Substitutions in a minibinder for rice ubiquitin-related modifier 1 homolog

The target is ubiquitin-related modifier 1 homolog from Oryza sativa subsp. japonica.

Target sequence: MHLTLEFGGGLELLLEKSTKVHKVDLQPNDGDGKVVMKGLLAWVKSNLIKERPEMFLKGDSVRPGVLVLINDCDWELCGGLDAELEEKDVVVFISTLHGG

Starting binder sequence: SLEREANAARNEVLRLAELIRMLEHAAEPDYGAIGYHQREQRAYLIEHQNLIGQELEQRRREGLIPQ

Predicted starting complex, target first:
Amino acid sequence: MHLTLEFGGGLELLLEKSTKVHKVDLQPNDGDGKVVMKGLLAWVKSNLIKERPEMFLKGDSVRPGVLVLINDCDWELCGGLDAELEEKDVVVFISTLHGG
Amino acid sequence: SLEREANAARNEVLRLAELIRMLEHAAEPDYGAIGYHQREQRAYLIEHQNLIGQELEQRRREGLIPQ
């Protein structure tokens, strides 16, 4: 499954060469052939995060203050961690917490 | 609609993310301005989260998603 992943708000600094846009090919690991957001987050942690994963993730989800959009739709409206991804989906992660 | 209002708040969060990034990369960062816009962004993020929560609650009450 081909996805475009975009990282902003400083999250790109956790990735190799601070690369903001990643075109990736994920294989469904489970028997029903689906890719869901929980699986994508685990994949990102294992394959793209080079340092300080706690700045992006908390438990199985994103840290509070990270916006997650699936094709410009807030992921919570699409099922959150259970949101199903489709071929050529664009997933955006933007950190919004600075200071305070 | 709640969804349109949520999208408007999200758009302000995104606009402020770009503004803060530009200020942070200035030759001499204005940390007062950065701090001001970060607090502004936080307010819009909270508004966005609240509107998304309200939209989800409305959908549950209308039977469009599980309780």
């Amino acid at each position: 499954m081909h996805l475009t992943l975009e990282f902003g708000g400083g999250l790109e600094l956790l990735l190799e060469k601070s690369t903001k846009v990643h075109k990736v090919d994920l294989q469904p690991n489970d028997g029903d052939g689906k890719v869901v957001m929980k699986g994508l987050l685990a994949w990102v942690k294992s394959n793209l995060i080079k340092e300080r994963p706690e700045m992006f993730l908390k438990g199985d989800s994103v840290r509070p203050g990270v916006l997650v959009l699936i094709n410009d739709c807030d992921w919570e409206l699409c099922g959150g961690l259970d949101a199903e991804l489709e071929e050529k989906d664009v997933v955006v992660f933007i950190s919004t917490l600075h200071g305070g | 609609s709640l969804e349109r209002e949520a999208n408007a708040a999200r758009n302000e969060v995104l606009r402020l993310a770009e503004l803060i990034r530009m200020l942070e990369h200035a030759a001499e960062p204005d940390y007062g301005a950065i701090g001001y816009h970060q607090r502004e962004q936080r307010a819009y993020l909270i508004e966005h989260q609240n509107l998304i929560g309200q939209e989800l609650e409305q959908r549950r009450r209308e039977g469009l998603i599980p309780q």

All structures and binding changes described here are predictions of a computational model, and none has been observed in an experiment.

1. The first candidate carries Gln38Arg, in helix 2 of the binder, where the glutamine only grazes target His98. It ranks lower than the starting design, which remains the incumbent. The arginine rests against target Leu97, and binder Arg10 gains a salt bridge to target Asp72. However, binder Val13 and Ile52 lose touch with target Thr96 and Glu76, respectively, and these losses may outweigh the gains.

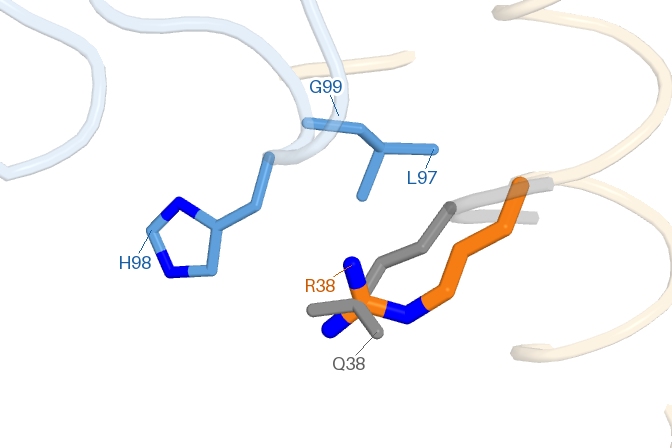
Gln38Arg, with the old side chain in gray, the new one in orange, and target Leu97, His98 and Gly99 in blue. In every panel, a dashed line is a polar contact in that particular model; only those that persist from model to model count as bonds in the text.

2. Gln41Leu replaces a helix 2 glutamine that lies against target Thr96. The substitution is predicted to be tolerated, with no clear gain, so it is not kept. Leucine preserves the Thr96 contact, which suggests that a nonpolar side chain of similar size can stand in for the amide here.

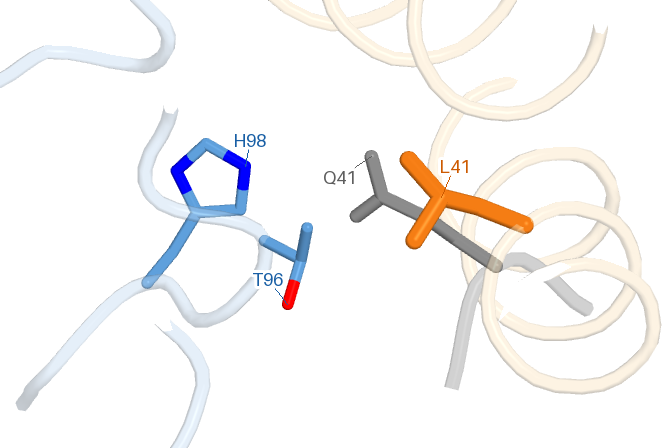
Gln41Leu beside target Thr96 and His98.

3. Gln41Ile and Ala43Ile come together in helix 2, where the glutamine touches target Thr96 and the alanine has no lasting contact with the target. By the model, this candidate is less likely to bind than the incumbent. Binder Ile41 still meets Thr96, while Ile43 finds no stable partner. Isoleucine branches close to the backbone and suits a helix less well than either original residue, but this pair alone cannot show which substitution is responsible.

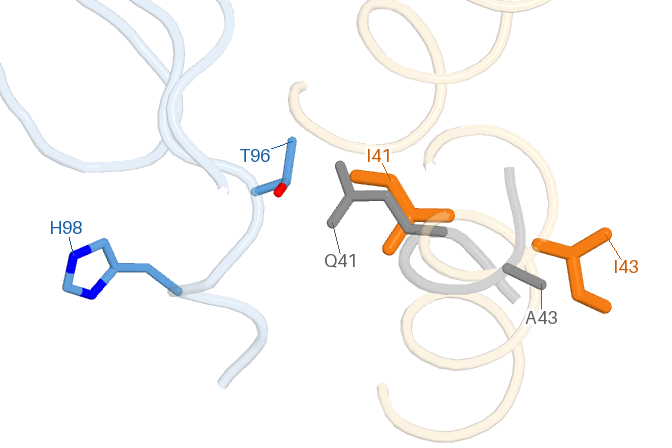
Gln41Ile and Ala43Ile, with target Thr96 and His98.

4. Arg59Glu reverses a charge late in helix 2, where the arginine makes only glancing contact with target Leu77. The change is predicted to be severely damaging, and the model cannot place the binder with confidence. There are no reliable new contacts to interpret, but Leu77 adjoins the target's acidic Asp74 and Glu76, so charge repulsion is a plausible cause.

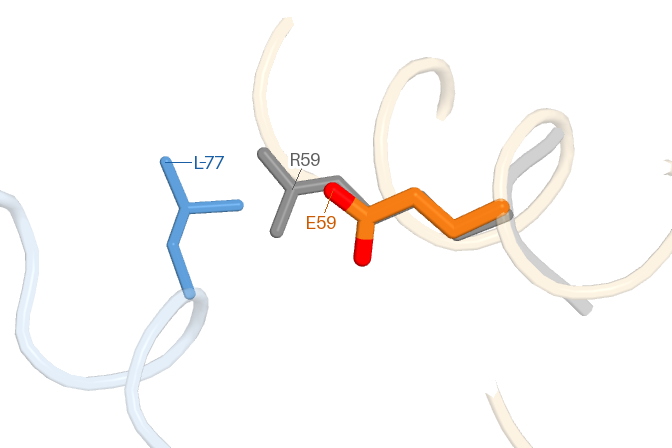
Arg59Glu and target Leu77.

5. Arg59Trp puts a large aromatic ring in place of the same arginine at the edge of target Leu77. This candidate ranks lower, and the arginine stays. Tryptophan does settle against Leu77, but binder Glu3 loses its own contact there. Both replacements at position 59 remove a positive charge, so the arginine may help through longer-range attraction to the acidic surface.

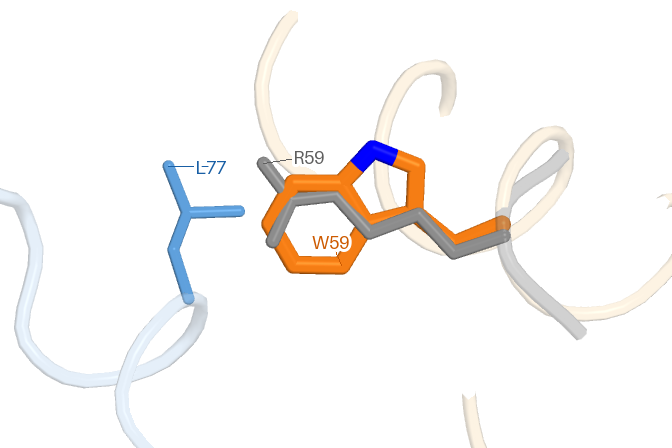
Arg59Trp and target Leu77.

6. In helix 1, Glu24Gln neutralizes a side chain that brushes target His98. The model makes this candidate less likely to bind, and it is set aside. The glutamine skims target Leu97, helix 2 picks up contacts with target Thr96 and His98, and binder Val13 parts from Thr96. These shifts do not readily explain the result.

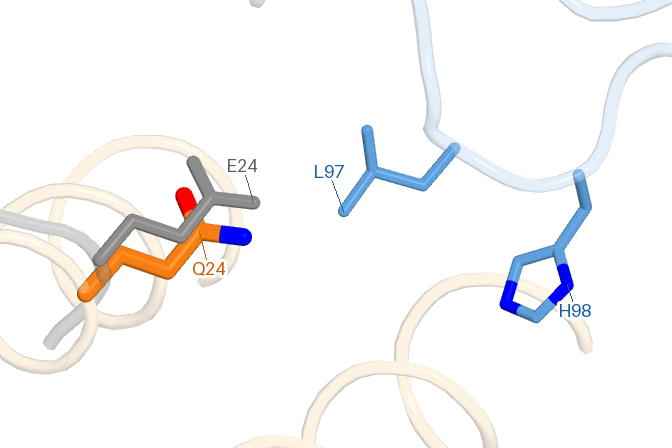
Glu24Gln near target Leu97 and His98.

7. Arg10Lys alters a helix 1 residue that lies against target Leu69 and hydrogen-bonds to the backbone of target Asp72. The substitution is predicted to be advantageous, and this candidate becomes the incumbent. Lysine keeps both interactions, while binder Leu14 shifts from target Ile94 to Leu69. The slimmer side chain may let its neighbors fit better while still offering a positive charge near Asp72.

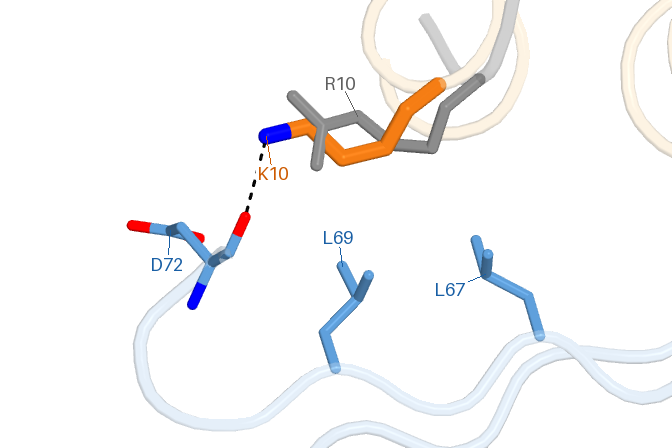
Arg10Lys among target Leu67, Leu69 and Asp72.

8. Leu56Tyr changes a helix 2 leucine that sits against target Glu76 and Leu77. The candidate ranks far lower than the new incumbent, and no dependable bound arrangement emerges. Tyrosine is longer, with a rigid ring and a polar tip, so it probably does not fit the space that leucine fills.

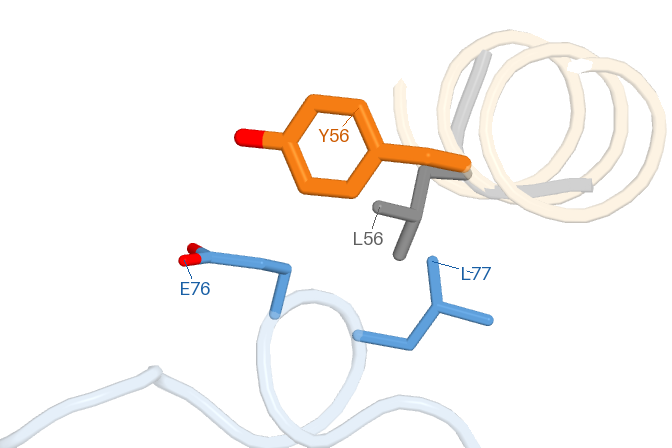
Leu56Tyr with target Glu76 and Leu77, the old binder superimposed on the new pose.

9. Lys10Phe replaces the lysine that touches target Leu69 and bonds to the backbone of target Asp72. By the model, binding becomes much less likely, so lysine is retained. The binder's position on the target is now uncertain. Phenylalanine offers hydrophobic surface but has neither a charge nor a side-chain hydrogen-bond donor, which suggests that the site needs the flexible stem and basic tip shared by lysine and arginine.

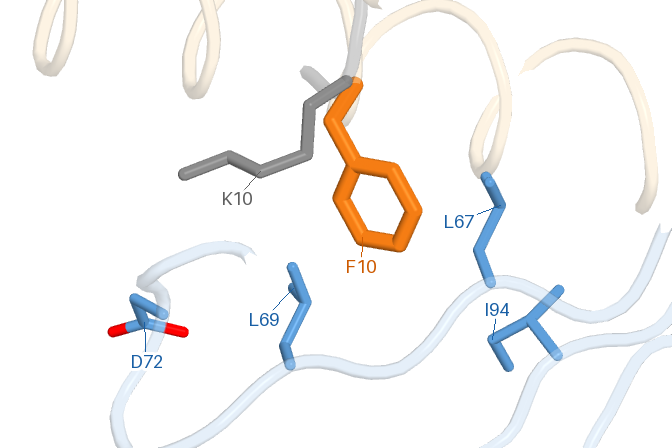
Lys10Phe with target Leu67, Leu69, Asp72 and Ile94.

10. This candidate combines Arg21Asp in helix 1 with Gln41Ile in helix 2. The arginine sits near target Lys20, another positive charge, and the glutamine contacts target Thr96. The pair ranks higher, and both substitutions pass into the incumbent. Binder Asp21 forms a salt bridge with Lys20, though it is also near target Glu12, while binder Ile41 only grazes target Ile94 and Thr96. Turning repulsion into attraction is a plausible benefit, but this comparison does not separate the two substitutions.

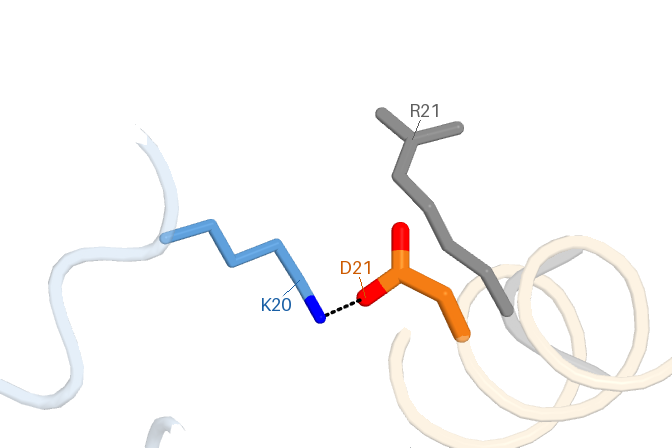
Arg21Asp and target Lys20.

11. Ile41Gln restores glutamine where the isoleucine lightly touches target Ile94 and Thr96. The reversal is predicted to be advantageous and gives a new incumbent. Glutamine again lies against Thr96, and binder Leu45 gains contacts with target Gly65 and Thr96. Since leucine is tolerated at position 41, isoleucine's drawback is probably its branching near the backbone. This design differs from candidate 7 only by Arg21Asp, so that substitution can now be credited with a gain.

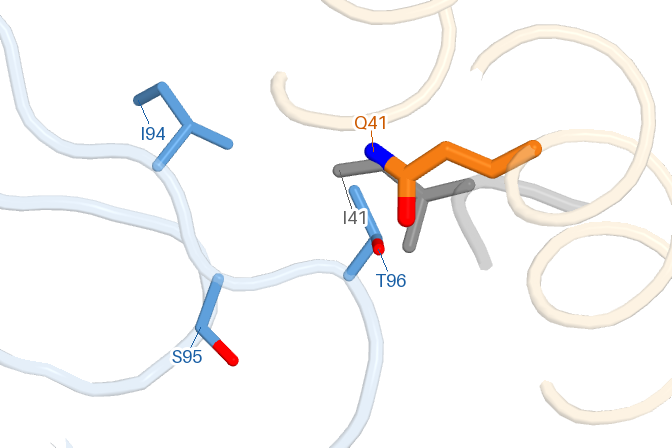
Ile41Gln beside target Ile94, Ser95 and Thr96.

12. Asp21Glu lengthens the helix 1 acid that pairs with target Lys20 and lies near target Glu12. The candidate ranks about level with the incumbent, which keeps its aspartate. Glutamate makes the same salt bridge and has the same acidic neighbor, so charge seems to matter more here than exact reach.

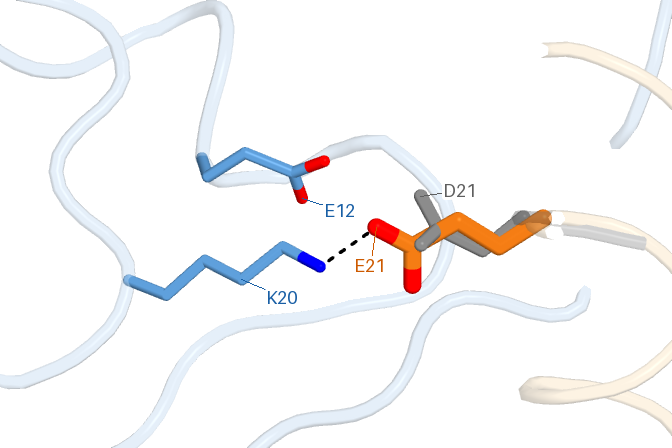
Asp21Glu with target Glu12 and Lys20.

13. Leu14Met exchanges a helix 1 leucine resting on target Leu69 for an unbranched, more flexible side chain. The model predicts a damaging effect, and leucine stays. Methionine contacts target Ile94 instead, while binder Gln41 and Leu45 lose their packing against target Thr96, although Gln41 gains a hydrogen bond to it. Leucine's compact shape may better support the packing across this patch.

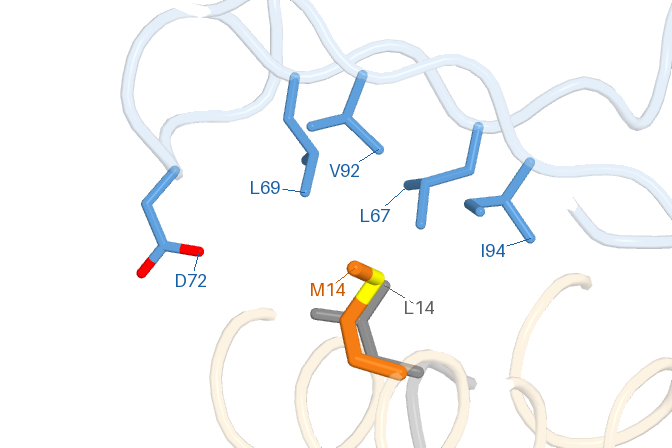
Leu14Met among target Leu67, Leu69, Asp72, Val92 and Ile94.

14. Ala17Ile is paired with Asp21Glu, both in helix 1. The alanine scarcely reaches target Ile94, and the aspartate forms the salt bridge to target Lys20. This candidate ranks lower, and neither substitution is kept. The salt bridge persists and the isoleucine meets Ile94, but binder Val13 loses target Leu67. Because Asp21Glu alone is tolerated, the added bulk at position 17 is the likely cause, perhaps by holding the helix away from the target's strands.

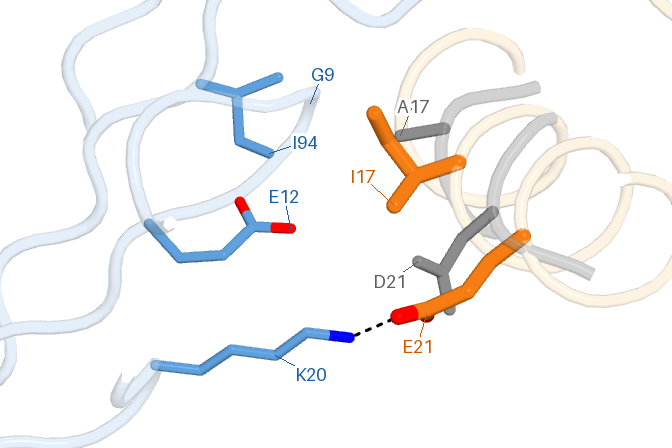
Ala17Ile and Asp21Glu, with target Gly9, Glu12, Lys20 and Ile94.

15. Gln41Ser and His48Tyr both fall in helix 2. The glutamine contacts target Thr96, while the histidine lies against target Asp74 and hydrogen-bonds to it. Together they are predicted to be strongly damaging, and the incumbent stands. Serine hardly reaches Thr96, tyrosine keeps the Asp74 interactions and adds target Leu67, and binder Lys10 loses the salt bridge it makes to target Asp72 in the incumbent. Lost packing at position 41, crowding at position 48, or both could be responsible.

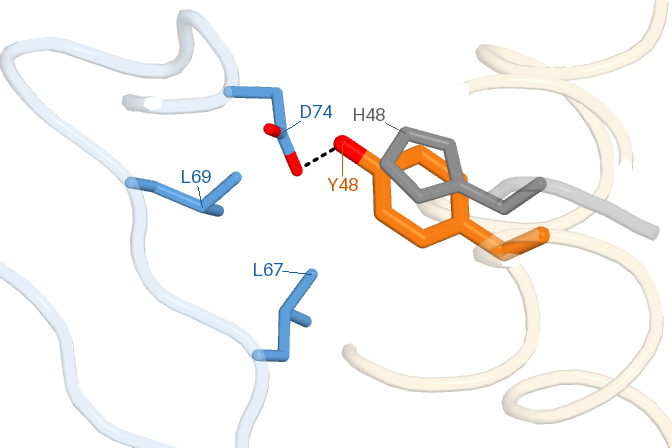
His48Tyr with target Leu67, Leu69 and Asp74.

The best design overall is candidate 11, which carries Arg10Lys and Arg21Asp. It ranks far higher than the starting binder, and its interface is predicted with confidence.

Final binder sequence: SLEREANAAKNEVLRLAELIDMLEHAAEPDYGAIGYHQREQRAYLIEHQNLIGQELEQRRREGLIPQ

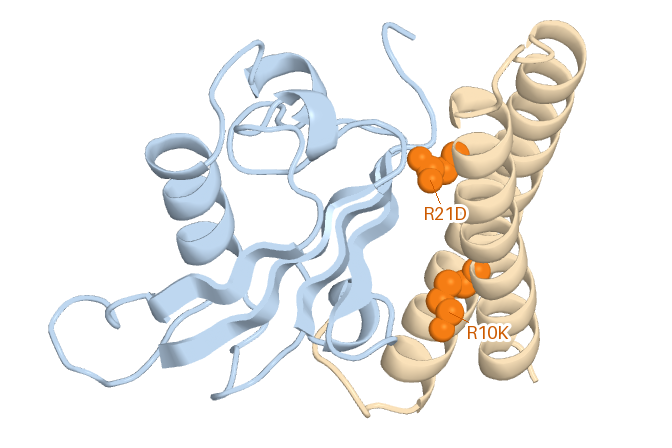
The final complex, with the target in pale blue, the binder in pale orange, and the side chains that differ from the start as orange spheres.

For this target, the predictions favor a binder with medium-sized aliphatic side chains on the hydrophobic patches. Binder Val13, Leu14 and Leu45 cover the strand bearing target Leu67 and Leu69, while binder Ile52 and Leu56 meet target Leu77. Alongside them, binder His48 hydrogen-bonds to target Asp74, and glutamine or leucine at binder position 41 rests on target Thr96.

The predictions also favor matched charges around this packing: lysine at binder position 10 for target Asp72, aspartate or glutamate at position 21 for target Lys20, and arginine at position 59, despite its slight direct contact. They argue against the aromatic replacements tried at binder positions 10, 56 and 59, glutamate at 59, isoleucine at 17 or 41, methionine at 14, glutamine at 24, arginine at 21 or 38, and serine at 41 combined with tyrosine at 48. In these models, complementary charge and fitting shape count for more than the extra contact a larger side chain can make.